The target was a DUF951 domain-containing protein.

Target sequence: MEIKKSNEIAGKYLVLDNANEVASFIFQKQELEPYSNIKNGKWLSNFDYVSIYNIQTGINSSDLVDKIITLAINTCKKKQIRSLRSHIIKNNDEYKTILKSHGFKHCGFVNIEEIEYAAYELLVIPYVLGDRVMLKKEHPCGGNTFKISRLGMDIKLECEKCGSIVWLKRSDLNKRVKKRL

Starting minibinder sequence: NMSEEEEALARYPNTQAVIRFLREMLARGGLSEEAQRLIRKLIGILSQPNPDLKEAGRVMREIEEELEKQ

The predicted pose of the binder on its target:
């Protein structure tokens, strides 16, 4: 599988199999104005993001789609981009399943060119040192904002009101985050 | 039992050609608001992996019907 940047459309990439074009997609850091107007939900973060969308293939192409999404995720990791967003047609259940299998979460709906799309986001790098998070349950001191002071298998959080230390597994922290500050 | 239109859309190069044609139709203008909406809907259906070709065919027929009202 060979990837080539399109000469005609900014952010468009072509997928070649033995010199034959078999797929294309948009992958770019440019902010999308409709994403600022998401409805019936909210994005997981306010992080800078890259978008991947308009993945165009033939039928019976799920392996190719998985490879394209994996490439996008790995590119984000290499470039230290924390968020990957996408929008898809609401009624494509197979594509929704593929996105979810890569960890994407449904975040709401966006209107692009008068067509409503389902909006998805993956936090490729969900936590870094110094991040501040608001948790769903308050600390006994009454504070609910915490600063991440260590990242490992467990994450060390310090309450910003009283300084108390909480250790949570990444999976537990994912469930407890109300808002990323 | 795919129609000829659906079979043509099953191949990636043909889907690309249809999207290009639809974008050119929008750019030329002279279309009703409903025709424009239907064309954008069809582009959206085709701009995804493994598109629903039966739905695409249905929307194509709606576009044809809308154009006949002109």
């Amino acid at each position: 599988m060979e990837i080539k940047k399109s000469n005609e459309i900014a952010g468009k990439y072509l997928v070649l199999d033995n010199a034959n074009e078999v797929a294309s997609f948009i992958f770019q850091k440019q902010e999308l104005e409709p994403y600022s107007n998401i409805k019936n939900g909210k994005w997981l973060s306010n992080f800078d993001y890259v978008s991947i969308y308009n993945i165009q293939t033939g039928i019976n192409s799920s392996d190719l789609v998985d490879k394209i999404i994996t490439l996008a995720i790995n590119t984000c990791k290499k470039k230290q981009i924390r968020s990957l967003r996408s929008h898809i047609i609401k009624n494509n259940d197979e594509y929704k399943t593929i996105l979810k299998s890569h960890g994407f979460k449904h975040c709401g709906f966006v209107n692009i060119e008068e067509i409503e799309y389902a909006a998805y986001e993956l936090l490729v790098i969900p936590y870094v040192l110094g991040d501040r998070v608001m948790l769903k349950k308050e600390h006994p001191c009454g504070g609910n904002t915490f600063k991440i002071s260590r990242l490992g298998m467990d994450i060390k959080l310090e309450c910003e009101k009283c300084g108390s230390i909480v250790w949570l597994k990444r999976s537990d922290l994912n469930k407890r985050v109300k808002k990323r500050l | 039992n795919m129609s000829e239109e659906e079979e043509a859309l099953a191949r990636y190069p043909n889907t690309q050609a249809v999207i290009r044609f639809l974008r050119e139709m929008l750019a030329r203008g002279g279309l009703s608001e409903e025709a424009q909406r239907l064309i954008r809907k069809l582009i959206g259906i085709l701009s995804q992996p493994n598109p629903d070709l039966k739905e695409a065919g249905r929307v194509m027929r709606e576009i044809e019907e809308e154009l006949e009202k002109q």

All structures and outcomes described here were predicted by computation, and none was measured in an experiment.

## Variant 1: Y12N and P49I

Swapping Y12N and P49I into the binder made predicted binding much weaker. In the starting design, Y12 on helix 1 hydrogen-bonded to target E21 and S24 and lay against target V22, A23, Q56 and T57. P49, in the loop after helix 2, nestled among target I55, V65 and Y95. The variant could not be placed reliably on the target. Losing the aromatic ring or the rigid proline could have been responsible, and the starting design remained the current lead.

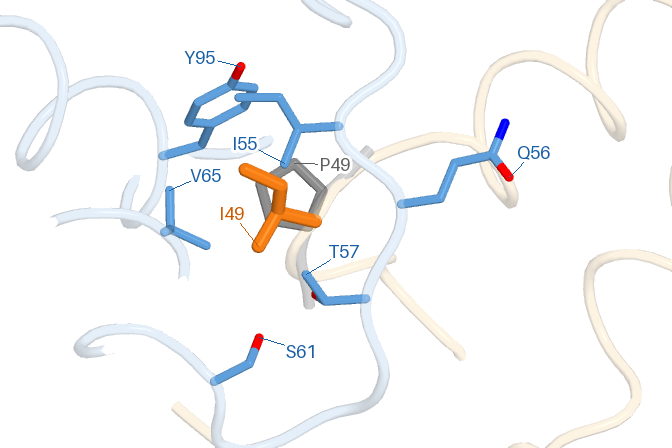
P49I overlaid on the earlier design's pose, with the old side chain gray, the new one orange and target residues, including I55, V65 and Y95, blue. Here and below, any dashes link polar atoms that lie close in one sampled model; the text counts only contacts that most of the models share.

## Variant 2: Y12W, Q16M and N50L

Together, Y12W, Q16M and N50L were predicted to be strongly deleterious. All three removed side chains that had made hydrogen bonds: Y12 to target E21 and S24, Q16 on helix 1 to target Q56, and loop residue N50 to target E94 and the N60 backbone. No dependable binding arrangement emerged. The greasier replacements probably served these polar partners poorly, though no single swap could be blamed.

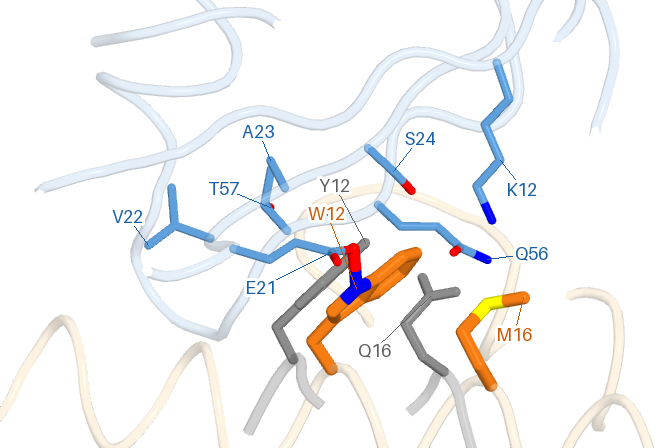
Y12W and Q16M beside target E21, S24 and Q56.

## Variant 3: R11I and K41F

With R11I and K41F, the modelled interaction got stronger. R11 on helix 1 had lacked a lasting contact, whereas I11 rested against target G58 and I59. On helix 2, K41 had only grazed target I115, while F41 packed against both I89 and I115. Nonpolar side chains plausibly suited these target isoleucines better than long, charged ones. Both swaps were carried into the current lead.

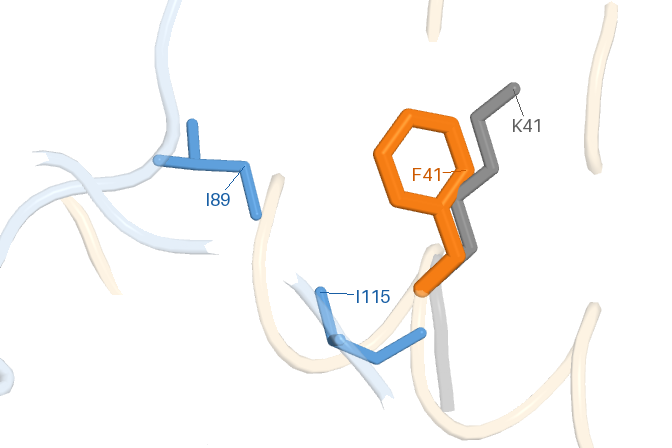
K41F with target I89 and I115.

## Variant 4: A8S and P49F

Predicted binding was far weaker after A8S and P49F. In the current lead, A8 on helix 1 touched target I59, and P49 fitted against target I55, T57, V65 and Y95. The variant's placement was too uncertain to assign new contacts. A bulky ring in place of proline may have disturbed the binder's loop, and neither swap was kept.

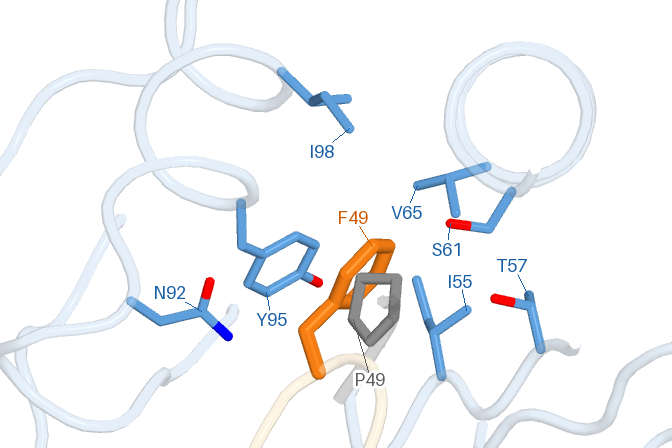
P49F among target I55, T57, V65 and Y95.

## Variant 5: E7D, Y12Q and R23S

The helix 1 swaps E7D, Y12Q and R23S made the modelled interaction much weaker, leaving no trustworthy model of the complex. E7 had made no consistent contact, and R23 had only brushed target E113. Suspicion therefore fell on Y12Q, since glutamine can form hydrogen bonds but lacks the broad ring that had covered target V22, A23 and their neighbours.

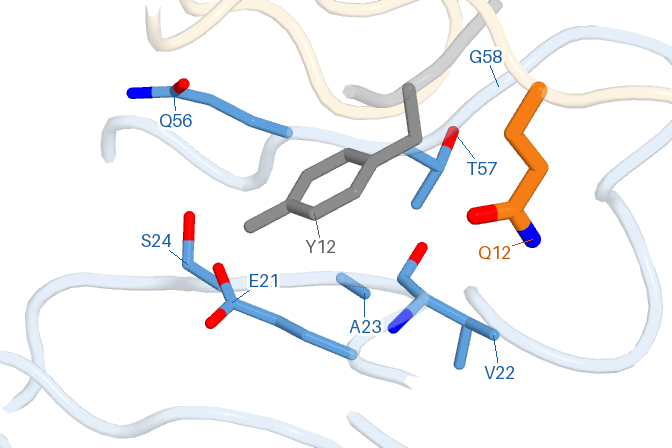
Y12Q superimposed on the earlier design's pose, near target E21, V22, A23 and S24.

## Variant 6: E7V and P49F

Pairing E7V with P49F was predicted to be highly deleterious. Again the binder found no convincing position on the target. Because E7 had no regular partner to lose, the likelier cause was the replacement of P49, whose compact ring had sat against target I55, V65 and Y95. The current lead was unchanged.

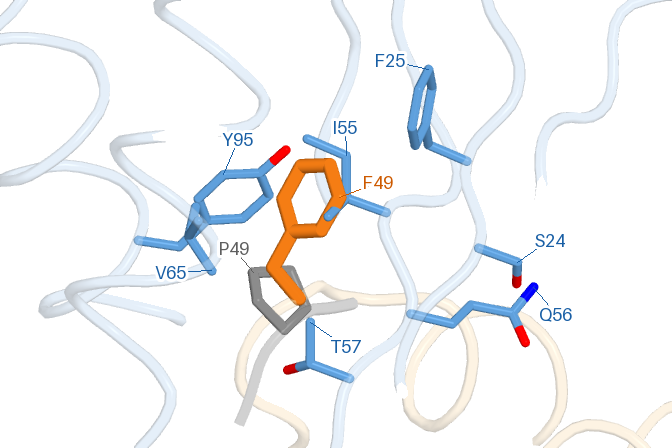
P49F laid over the earlier design's pose, with target I55, V65 and Y95.

## Variant 7: E5R, E33R and G44A

Predicted binding became stronger with E5R, E33R and G44A. On helix 1, R5 formed a salt bridge with target D17, where E5 had no stable partner. On helix 2, G44 had only skimmed target I89 and Y117, and the added methyl group of A44 packed against Y117. Alanine also favors a helix more than glycine does, which may have helped. Binder position 33 made no persistent contact before or after, and F41 lost its packing against target I89. All three swaps entered the current lead, with their separate contributions unresolved.

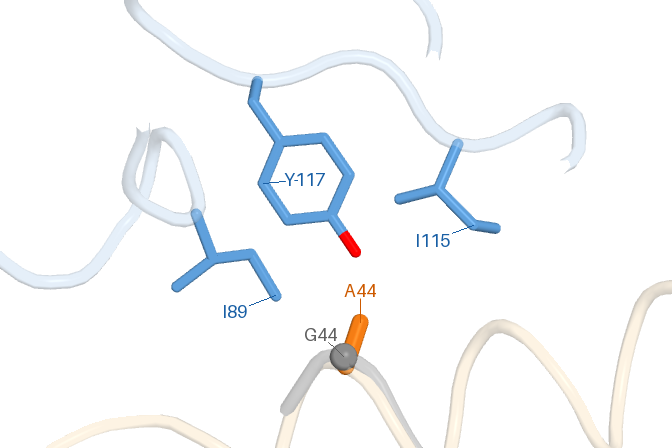
G44A next to target I89, I115 and Y117.

## Variant 8: A8F and S47I

The modelled interaction got weaker with A8F and S47I. A8 had touched target I59, and F8 reached target G58 and S61 as well. In the binder's loop, I47 lay against target N54 and Q56, just as serine had. Nearby, binder N50 lost its hydrogen bond to the backbone of target N60. The extra bulk may have unsettled this polar region, and both swaps were dropped.

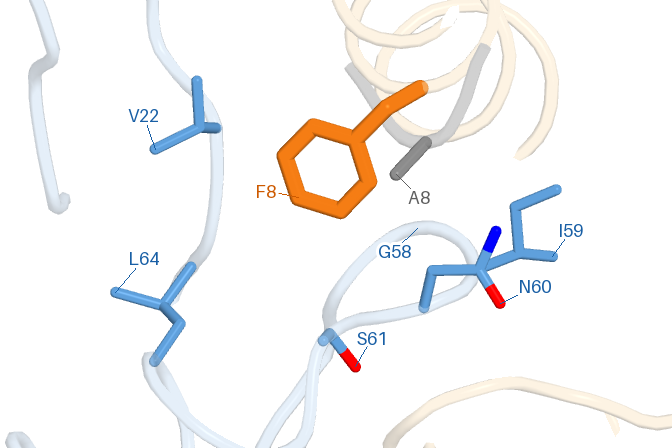
A8F alongside target G58, I59 and S61.

## Variant 9: P49A and L53M

P49A combined with L53M was predicted to be deleterious. A49 kept proline's packing against target V65 and Y95 but met target I55 through a backbone hydrogen bond instead of packing. Binder N50 lost its backbone bond to target G58 and gained a hydrogen bond to the backbone of target S61. Position 53, on helix 3, only grazed target I59 in either form. The loop may have lost the shape that proline enforced, although the contacts did not settle this.

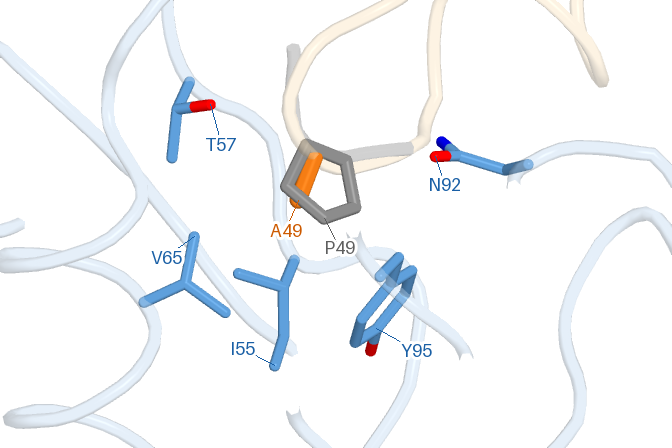
P49A surrounded by target I55, V65, N92 and Y95.

## Variant 10: R5F, I45M and L53N

R5F, I45M and L53N gave weaker predicted binding. F5 lost the salt bridge to target D17 and found nothing in return. Binder positions 45 and 53 stayed in marginal contact with target I89 and I59, respectively. Elsewhere, target I59 moved from binder A8 and I11 to A10, and N50 lost its backbone bond to target G58. This rearrangement may have mattered more than the lost charge.

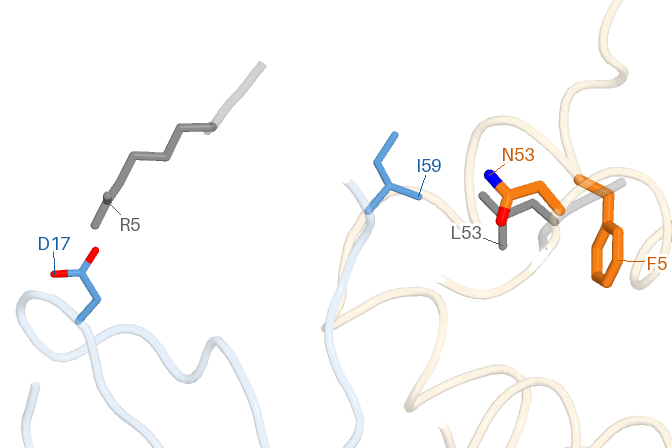
L53N and R5F with target I59 and D17.

## Variant 11: P13R and Q16K

Two helix 1 swaps, P13R and Q16K, were predicted to be beneficial. P13 had held no steady partner, whereas R13 hydrogen-bonded to target N20. Q16 had by then only brushed target K12, S24 and Q56, while K16 formed a salt bridge with target E21. Long, basic side chains seemed to suit this polar edge, and removing a helical proline might also have contributed. This variant became the current lead.

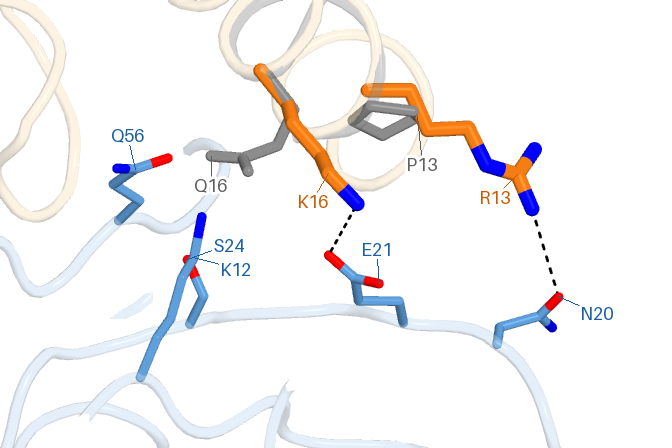
Q16K and P13R near target N20, E21 and Q56.

## Variant 12: P49F and E55W

Introducing P49F and E55W made the modelled interaction weaker. F49 reached beyond proline's partners to target S61, S62, E94 and I98, and W55 on helix 3 met target I89, where E55 had made no lasting contact. However, the backbone bond to target I55 shifted from binder Q48 to F49, and N50 lost its backbone bonds to target T57 and G58. The wider packing apparently did not make up for the disturbed loop.

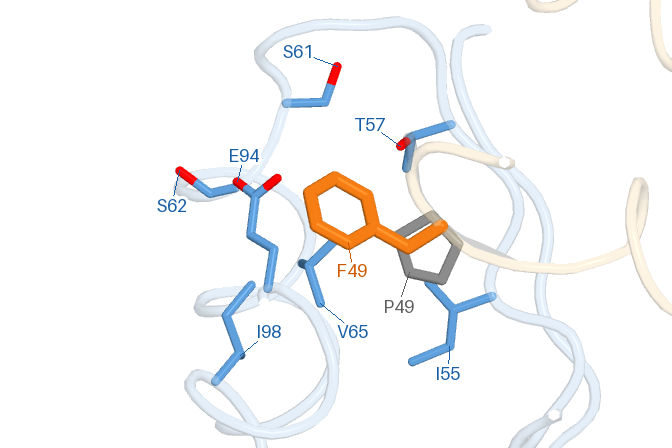
P49F with target S61, S62, V65, E94 and I98.

## Variant 13: R5E and K16Q

The reversions R5E and K16Q were predicted to be roughly neutral. The salt bridges to target D17 and E21 both disappeared, while Q16 hydrogen-bonded to target Q56 and binder S47 regained contact with that same residue. Either the bridges contributed little or the new contacts compensated. This hinted that the gains in variants 7 and 11 owed more to their other swaps. The current lead kept R5 and K16.

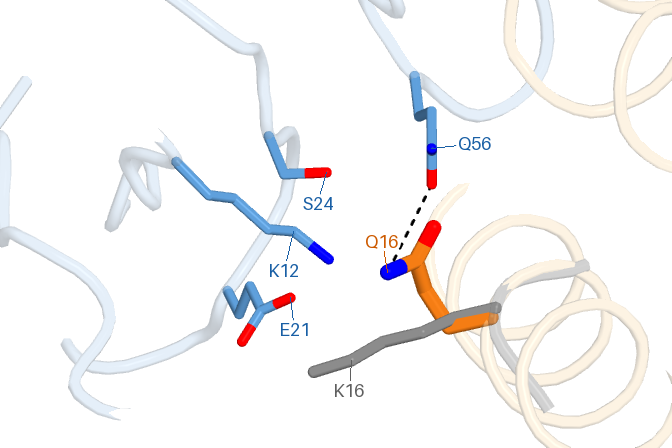
K16Q beside target K12, E21, S24 and Q56.

## Variant 14: P49F and E65R

Predicted binding was weaker with P49F and E65R. Binder position 65, on helix 3, made no sustained contact with either side chain. F49 again spread over more target surface than proline and took over the backbone bond to target I55 from Q48, while N50 lost its bond to target T57. Every variant containing P49F had fared worse despite different companion swaps, which strongly implicated the phenylalanine.

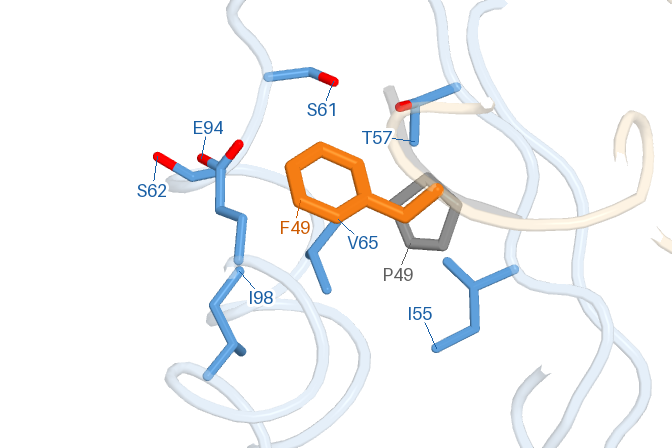
P49F amid target I55, T57, V65 and I98.

## Variant 15: A8S and E55W

A8S and E55W left the modelled interaction about as strong as before. A8 had only lightly touched target G58 and I59, whereas S8 packed against I59 and hydrogen-bonded to its backbone. W55, unlike E55, reached target I89 and N91, but binder L9 lost contact with target V22. The swaps were not adopted, though their tolerance here further suggested that P49F had caused the losses in variants 4 and 12.

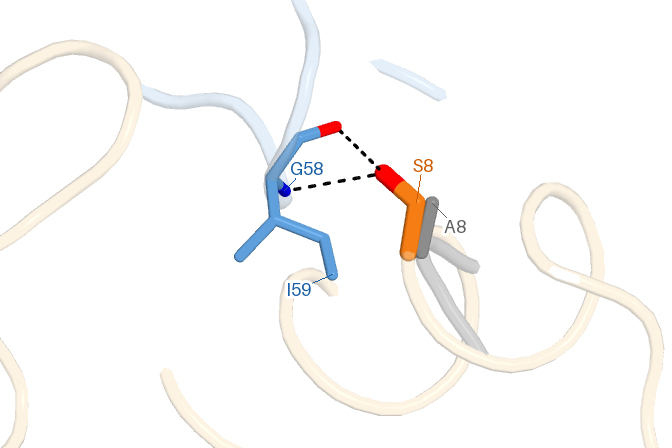
A8S next to target G58 and I59.

## Variant 16: Y12T and K16R

Y12T together with K16R was predicted to be deleterious. R16 preserved lysine's salt bridge to target E21. T12, however, gave up all of tyrosine's packing and its hydrogen bonds to target E21, A23 and S24, bonding only to the backbone of target G58. Threonine was probably too short to span the site.

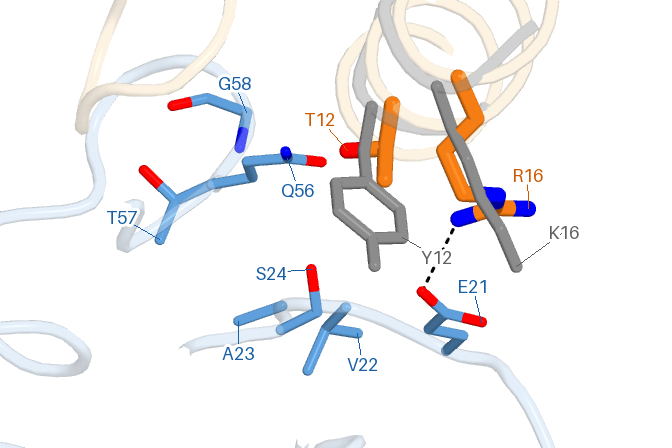
Y12T and K16R with target E21, A23, S24 and G58.

## The final design

The best design overall was variant 11, which carried E5R, R11I, P13R, Q16K, E33R, K41F and G44A. Its predicted binding was much stronger than that of the starting design, and its interface was modelled with confidence.

Final sequence: NMSEREEALAIYRNTKAVIRFLREMLARGGLSREAQRLIRFLIAILSQPNPDLKEAGRVMREIEEELEKQ

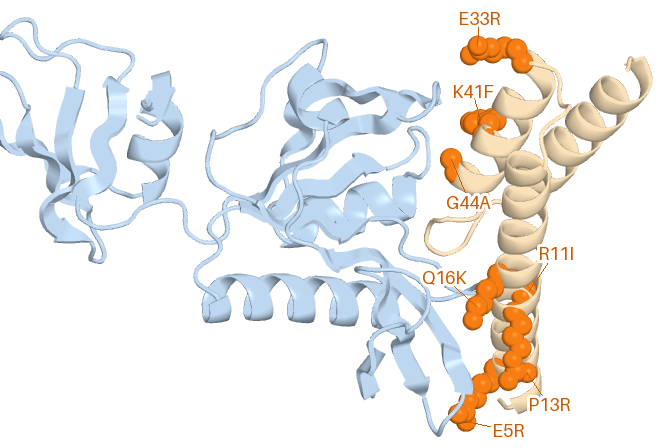
The whole final complex, with the target pale blue, the binder pale orange and side chains that differ from the start as orange spheres.

## What the predictions favored

The predictions favored two apparent anchors on the binder. One was tyrosine at position 12, combining ring packing with hydrogen bonds along target E21 to S24. The other was the Q48, P49 and N50 loop, with compact proline against target I55, V65 and Y95, polar neighbours bonding to target N92 and E94, and backbone bonds to target I55, T57 and G58.

Around these, the favored designs placed nonpolar side chains on nonpolar patches: I11 on target I59, F41 on target I115, and the small A44 on target I89 and Y117. R13 supplied a hydrogen bond to target N20. These swaps arrived in groups, so none earned sole credit, and the salt bridges from R5 and K16 appeared dispensable.

The changes to avoid, according to the predictions, were replacing Y12 or P49 and, less certainly, making position 50 nonpolar or adding bulk at positions 8 and 47 together. Extra packing brought no predicted benefit when it came at the cost of the loop's hydrogen bonds.